A single histidine offered the only aromatic side chain in an otherwise largely polar site on the target, a hypervirulence associated protein TUDOR domain-containing protein from Dikarya. Amides, carboxylates and lysines made up most of the rest, spread over strands, loops and a helix. The binder was a nanobody of 119 residues.

Target sequence: MPEDVKSKGGATIEKGDTVRAPYRGGKHEGQVEQIVTDEKQARNLDAKGASHAPAVVFHDQNNKKVAHKPETVTDVDKE

Starting nanobody: QLQLVESGGGLVQPGGSLRLSCEASGFDFSGSTQYWYRQAPGKQRELVAFIVSNGKANYADSVKGRFTISRDNAKNTVYLQMNSLRPEDTAIYYCVTSDPSSGSGRDYWGKGTPVTVSS

Co-folded model of the target and the binder:
């Protein structure tokens, strides 16, 4: 079974949660689309950012698909 | 073998409605995130809506209140109900999935279904 993926604040991240991650010059915010725990899947993501598992995938406020390490992510719905 | 087959596109008057369907096969549909994108002539593709496995949905601002995405996991089908259609909704609409069961991590795109909104 895949293990829970924890945010910076220790919340269990789930698909559909609103998350926020820092990025150079600002923040990315959006709803979680995918939680990727497989290393091969993470390396092949069609998203900007993290390429290692685990990764949290969402479209940011500029409609760009991004991937972030969970420990860099704040789960806005749960924190 | 992964397949996504869109249907339901066509010609419609402004203010009209269409329901797009996308039948999926060859992967774990119920665990997947399903997307609708569109691309108008001469423009970049844009995300219209998506629905995650637990049923939560997200919409582009340009379609909120007019379009509804839904899924039927028993039929392996995702829908886009498009109401109050406008000429600027004219585009090819694509069903897209991210298939975690394949191990690839890539997005898979259907062939698209054209929608024309014109008087």
């Amino acid at each position: 079974m895949p293990e829970d993926v924890k945010s910076k604040g220790g919340a269990t991240i789930e698909k559909g949660d609103t998350v926020r991650a820092p990025y150079r010059g600002g923040k990315h915010e959006g709803q979680v689309e995918q939680i990727v725990t497989d290393e091969k899947q993470a390396r092949n993501l069609d998203a900007k950012g993290a390429s290692h598992a685990p990764a949290v995938v969402f479209h940011d406020q500029n409609n760009k698909k991004v991937a972030h390490k969970p420990e860099t992510v704040t789960d806005v719905d749960k924190e | 073998q992964l397949q996504l087959v869109e249907s339901g596109g066509g010609l419609v008057q402004p203010g009209g409605s269409l329901r797009l369907s996308c039948e999926a096969s060859g992967f774990d549909f119920s665990g997947s995130t399903q997307y609708w994108y569109r691309q108008a002539p001469g423009k970049q593709r844009e995300l219209v809506a998506f629905i995650v496995s637990n049923g939560k949905a997200n919409y582009a601002d340009s379609v909120k209140g007019r379009f509804t995405i839904s899924r039927d996991n028993a039929k392996n089908t995702v829908y886009l109900q498009m109401n109050s259609l406008r000429p600027e909704d004219t585009a090819i609409y694509y069903c897209v999935t991210s298939d975690p069961s394949s191990g690839s991590g890539r997005d898979y795109w259907g062939k698209g279904t054209p929608v024309t909104v014109s008087s």

The consequences of each substitution were judged from predicted complexes, so structures and outcomes alike were computed, not measured. Residues were numbered sequentially along each chain, without an antibody numbering scheme.

In the starting model, the binder's framework residues Tyr37 and Leu47 met that histidine, His59. Its CDR1 and CDR2 loops covered target Lys15 to Asp17, Gln31 and Glu33, while CDR3 reached target Gln34, Gln41, Asn44, Asp46 and Lys65. Each variant was made from the best design so far, called the working design.

## G103R

With G103R in CDR3, the target was predicted to be engaged about as well as by the starting design. The glycine had grazed target Asp38 and Gln41, and the arginine only brushed Lys40 and Asn44, finding no partner for its charge. Binder Ser102 gained a backbone hydrogen bond to target Gln41 without evident benefit, and the substitution was not kept.

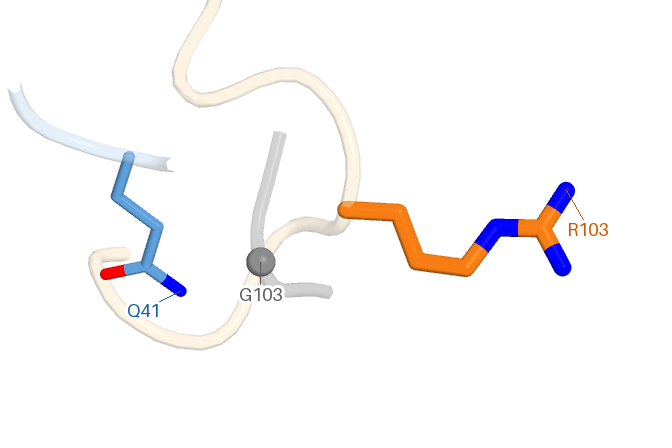
G103R near target Gln41, with the old residue in gray, the new side chain in orange and the target in blue. Only one of the repeated predictions is pictured each time, with dashes for its possible hydrogen bonds; the text follows the consensus of the predictions, so the two can differ.

## S104N

Carrying S104N, the binder was probably no different from the working design in computed affinity. Serine and asparagine both bonded to target Asn44 through the CDR3 backbone, which may explain why the exchange mattered little. Serine stayed.

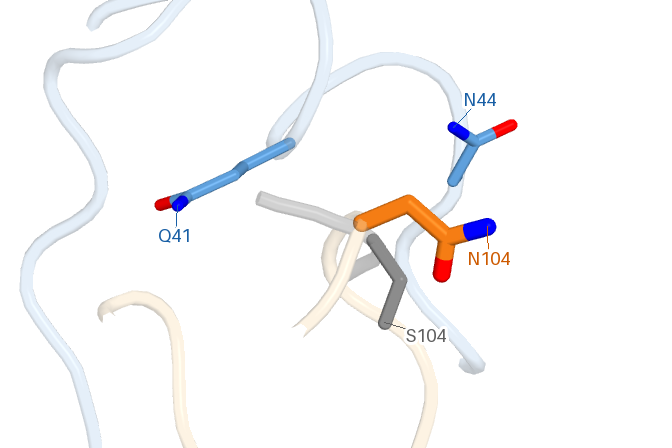
S104N beside target Gln41 and Asn44.

## Q34R and D107N

Under the Q34R and D107N variant, the modelled interaction was strongly disfavoured, and no reliable pose emerged. Binder Gln34 in CDR1 had made no steady target contact, whereas Asp107 in CDR3 had formed a salt bridge with target Lys65 and a backbone hydrogen bond to target Asp46. This pair alone could not show which substitution was responsible, and neither was kept.

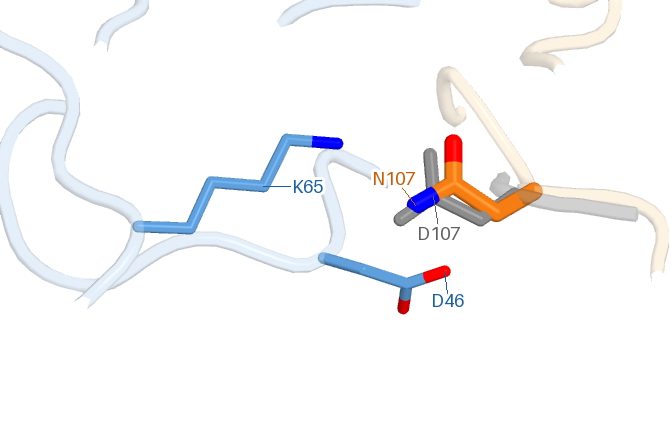
D107N with target Asp46 and Lys65, the variant overlaid on the earlier design's pose.

## D107N

With only D107N in place, the binder was predicted to fall far short of the working design, again without a dependable pose. Asparagine preserves the shape of aspartate but removes its charge. The attraction to target Lys65 therefore seemed to outweigh any repulsion from nearby target Asp46, and aspartate was retained.

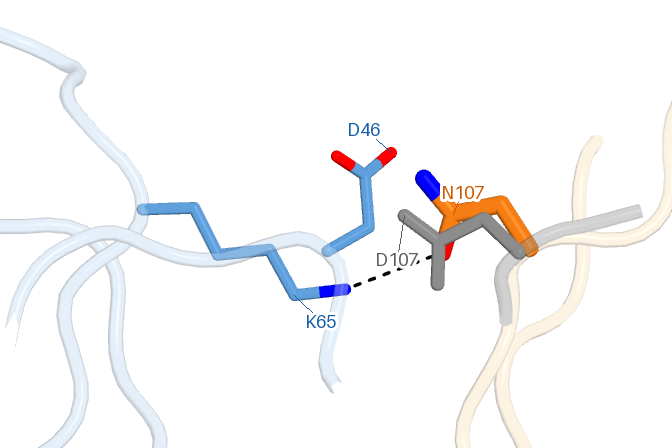
D107N beside target Asp46 and Lys65.

## N58S

With N58S in CDR2, the target was engaged better in the prediction, and this variant became the working design. Serine hydrogen-bonded to target Gln31 and lay against it, as asparagine had, while binder Val52 gained packing against target Glu33. The shorter polar side chain may have let CDR2 settle more closely.

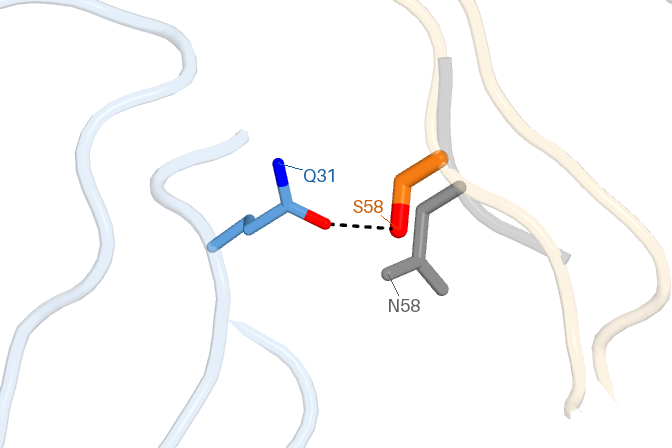
N58S against target Gln31.

## S104G and G105M

Carrying S104G and G105M, the nanobody was expected to be a far weaker binder and was set aside. Binder Ser104 had bonded through its backbone to target Asn44, and Gly105 had skimmed target Gln41, Asn44, Leu45 and Asp46. The variant could not be placed with confidence. Crowding by methionine or added flexibility from the new glycine could each have contributed.

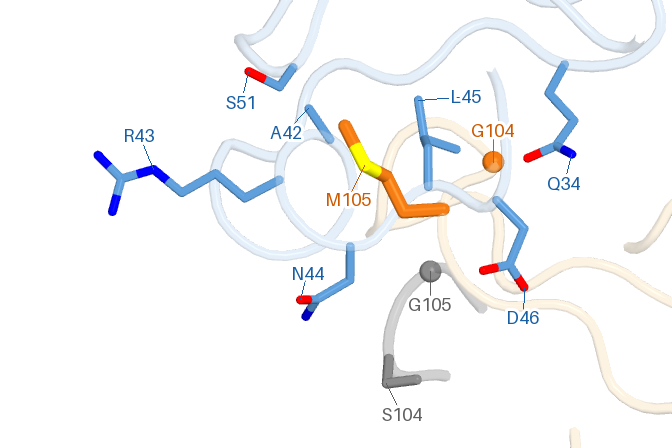
S104G and G105M overlaid on the earlier design's pose, near target residues including Asn44, Leu45 and Asp46.

## R106N

Under R106N, interaction with the target was computed to be heavily disfavoured, so arginine stayed. It had made only glancing contact with target Asn44 and Asp46, yet its replacement left no trustworthy pose. Those contacts did not explain so large a loss, although a positive charge near Asp46 may have helped at a distance.

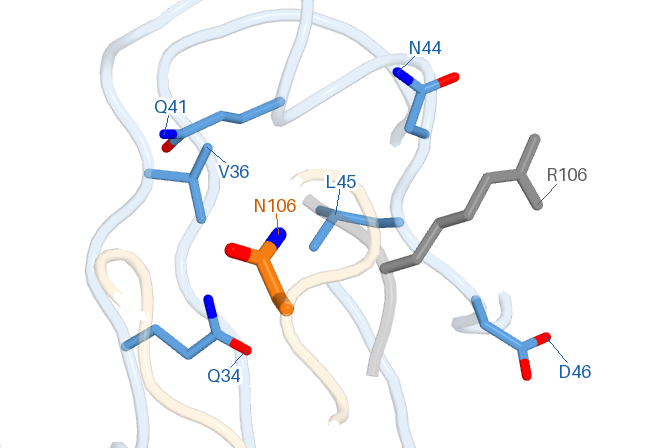
R106N with target residues including Gln41, Asn44 and Asp46.

## Y35S

With Y35S in CDR1, the binder was predicted to outbind the working design, and it took that design's place. Tyrosine had packed and hydrogen-bonded against target Glu33, whereas serine made no lasting contact. Binder Ser98 also lost its hydrogen bond to target Gln34, but the backbone of binder Ala57 gained one to target Gln31. Removing the ring perhaps eased the fit, though the contacts alone did not account for the gain.

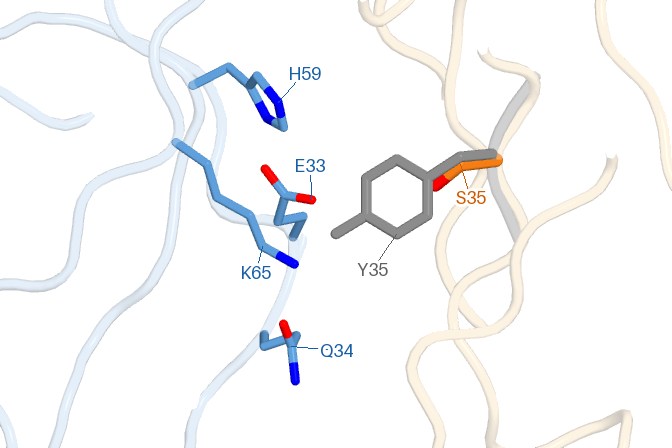
Y35S among target Glu33, Gln34, His59 and Lys65.

## R106L

With R106L in place, the modelled target was engaged less well, and the substitution was dropped. Leucine kept arginine's faint contact with target Asn44 but not that with Asp46, and binder Asp107 lost its backbone hydrogen bond to target Asp46. Without the positive charge, this part of CDR3 apparently drew away from the acid.

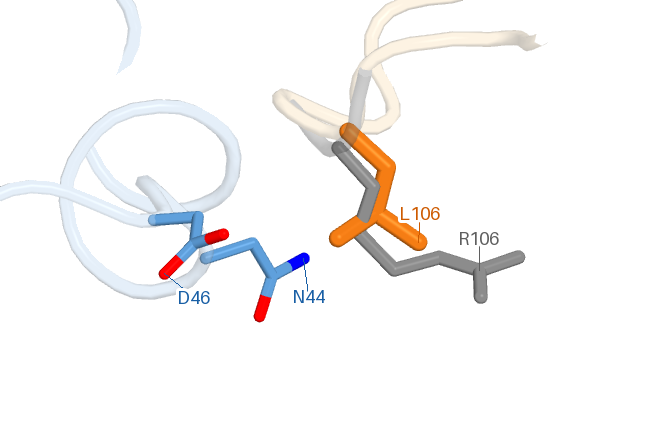
R106L near target Asn44 and Asp46.

## P100L and R106K

Carrying P100L and R106K, the nanobody was a stronger binder by prediction and became the working design. Binder Pro100 had by then only grazed target Gln41, whereas Leu100 made a backbone hydrogen bond to it. Where arginine had lain loosely, Lys106 rested against target Asn44, bonded to its backbone and formed a salt bridge with target Asp46. Binder Thr33 lost its packing against target Glu33. A freer backbone, a better placed charge or both could have produced the gain.

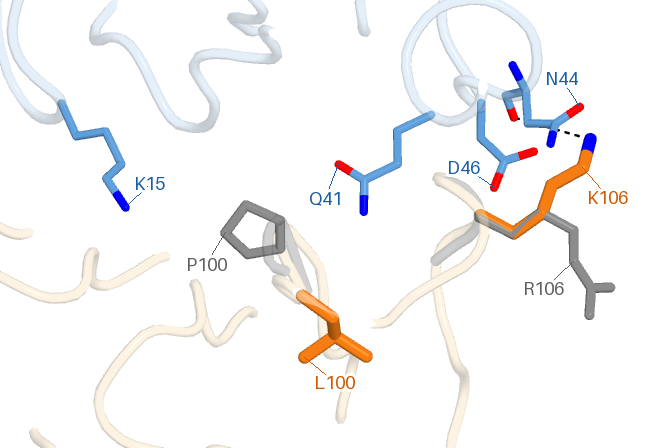
P100L and R106K with target Lys15, Gln41, Asn44 and Asp46.

## D99L

Under the CDR3 variant D99L, predicted binding was strongly disfavoured, and aspartate stayed. It had formed a salt bridge with target Lys15 and leaned on target Gln34. Leucine packed more widely, against target Gln34, Val36 and Gln41, while binder Val52 lost its packing against target Glu33. The added nonpolar contact seemed a poor exchange for the charge pair.

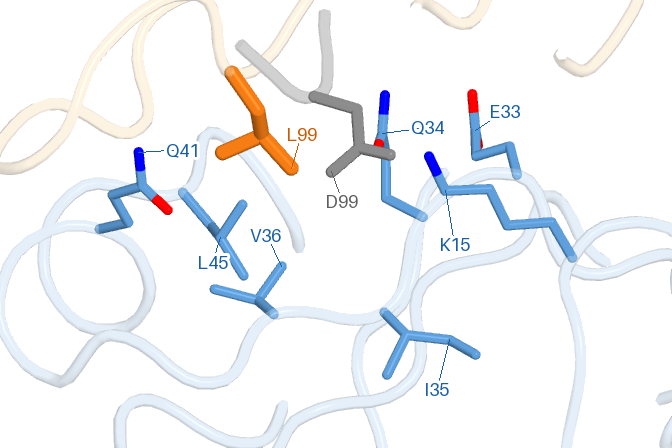
D99L among target residues including Lys15, Gln34, Val36 and Gln41.

## F50R and D99Q

With F50R and D99Q, the modelled binder greatly underperformed the working design and was discarded. In CDR2, Phe50 had covered target Gln31, Val32 and Glu33, but arginine bonded instead to target His59 and Asn63. Binder Gln99 exchanged the salt bridge with target Lys15 for a hydrogen bond to Glu33. The pose shifted, and binder Tyr37 and Leu47 lost their hold on target His59. The new contacts apparently could not replace the old, though neither substitution could be singled out.

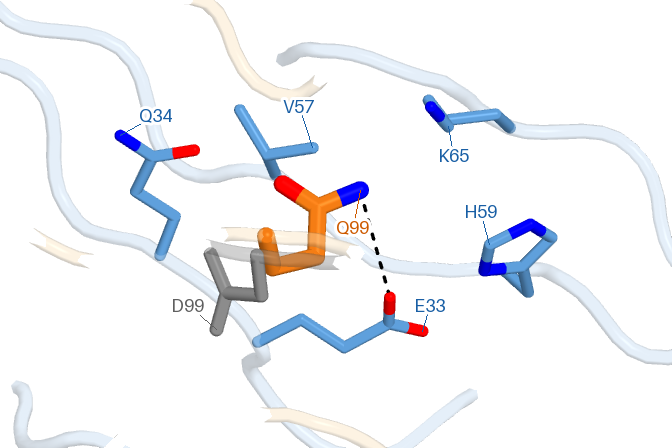
D99Q near target residues including Glu33, Gln34 and His59, with the old binder overlaid on the new pose.

## G105A

With G105A in place, the target was predicted to be engaged far worse, so glycine remained. Of glycine's light contacts with target Gln41, Asn44, Leu45 and Asp46, alanine kept only the first. Binder Gly103 lost its backbone bond to target Gln41, Tyr37 its bond to target His59, and Val52 its packing against target Glu33. The loop may have needed glycine's small size or backbone freedom.

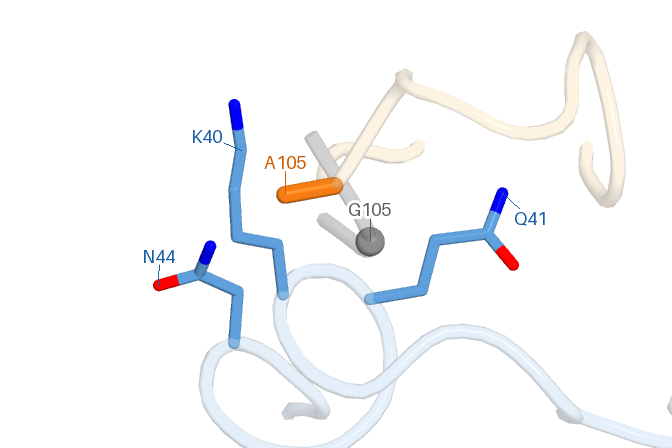
G105A near target Lys40, Gln41 and Asn44.

## D107Q

Carrying D107Q, the nanobody was expected to bind much more weakly and was not carried forward. No convincing pose replaced the one in which aspartate had paired with target Lys65 and bonded through its backbone to target Asp46. The longer amide failed as asparagine had, again pointing to a need for negative charge.

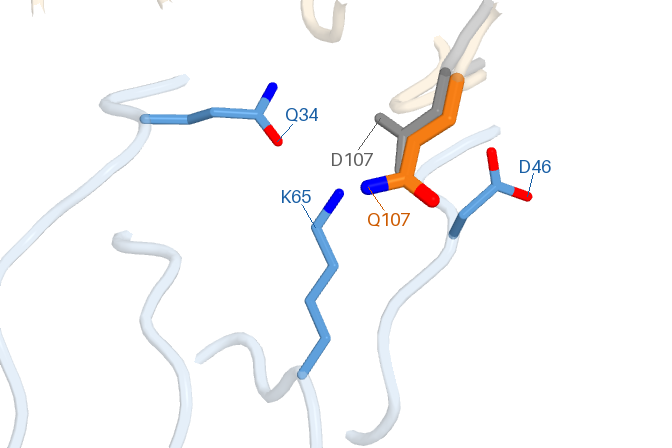
D107Q overlaid on the earlier design's pose, with target Gln34, Asp46 and Lys65.

## F50Y and S53F

Under F50Y and S53F, the computed interaction was heavily disfavoured, leaving the pose uncertain and the working design unchanged. Binder Phe50 had lain across target Gln31 to Glu33, and Ser53 had just reached target Lys15. Either the added hydroxyl or the new ring might have crowded CDR2.

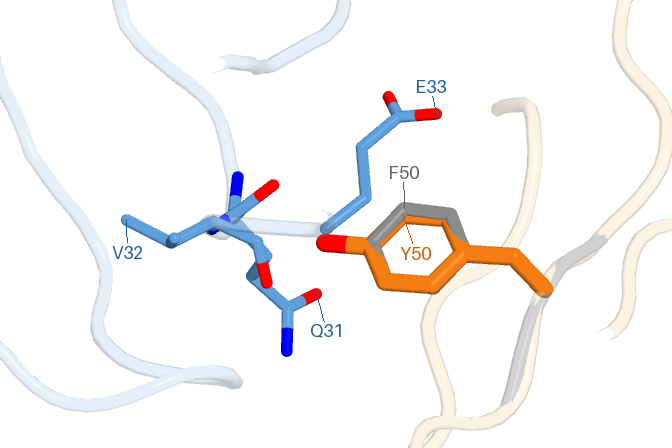
F50Y overlaid on the earlier design's pose, against target Gln31, Val32 and Glu33.

## S98T

With S98T in CDR3, the binder appeared in the prediction to fall far behind the working design, and serine was kept. Serine had nestled against target Gln34, whereas threonine yielded no reliable pose. Its extra methyl branch may have lacked room or altered the loop's shape.

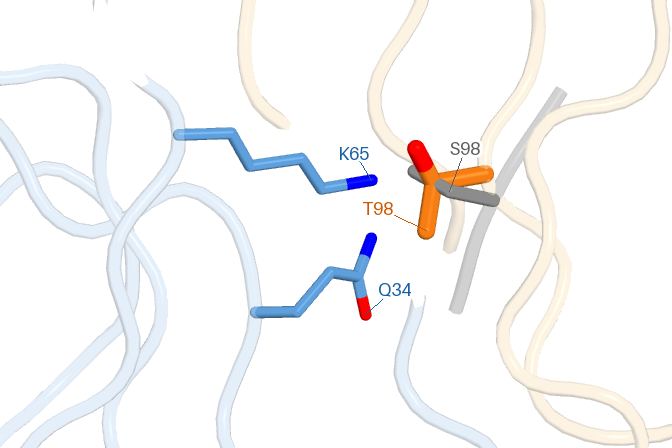
S98T beside target Gln34 and Lys65.

## G103S and G105I

With G103S and G105I, predicted engagement was worse, and neither substitution was kept. Ser103 lost glycine's backbone bond to target Gln41, and Ile105 grazed only that glutamine. Binder Ser104 lost its bond to target Asn44, while Lys106 and Asp107 lost theirs to target Asp46. Gains at target Lys15 and Glu33 apparently did not compensate. The loss was milder than with G105A alone, so bulk at position 105 was not the whole explanation.

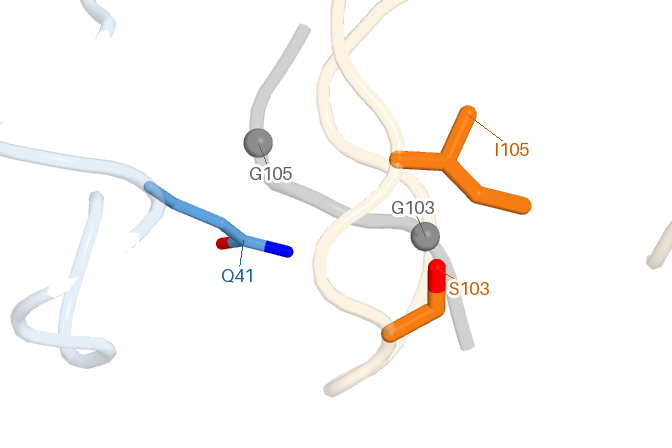
G103S and G105I near target Gln41, with the old binder overlaid on the new pose.

## The resulting design

The best design carried N58S, Y35S, P100L and R106K. It was predicted to bind far better than the start, through a confidently modelled interface.

Final nanobody: QLQLVESGGGLVQPGGSLRLSCEASGFDFSGSTQSWYRQAPGKQRELVAFIVSNGKASYADSVKGRFTISRDNAKNTVYLQMNSLRPEDTAIYYCVTSDLSSGSGKDYWGKGTPVTVSS

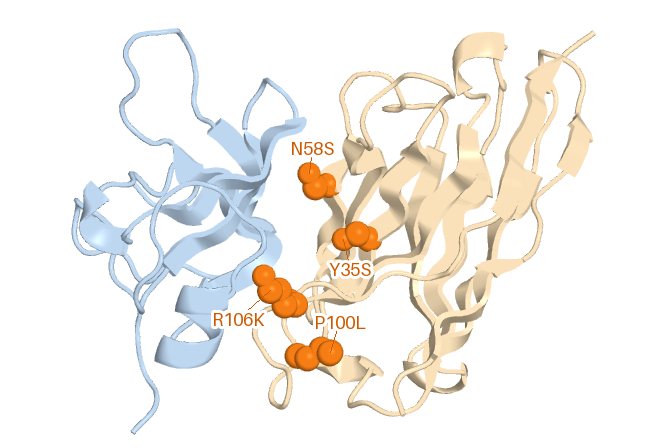
The whole final complex, with the target in pale blue, the binder in pale orange and side chains that differ from the start as orange spheres.

The predictions favoured a CDR3 whose charges complemented the site: Asp99 for target Lys15, Asp107 for target Lys65, and a positive residue at 106 for target Asp46. Lysine served best there, in company with Leu100. The loop's backbone bonded to target Gln41 and Asn44, with glycine preferred at binder position 105 and serine at 98, while 103 tolerated arginine and 104 asparagine.

Elsewhere, the favoured binder laid Phe50 across target Gln31 to Glu33, set Tyr37 and Leu47 against target His59, and carried small serines at 35 and 58. Its Thr33, Val52, Asn54 and Lys56 also contacted the target but were never varied. The predictions argued against neutralising binder positions 99, 106 or 107, enlarging 98 or 105, and making either of the paired substitutions that replaced Phe50.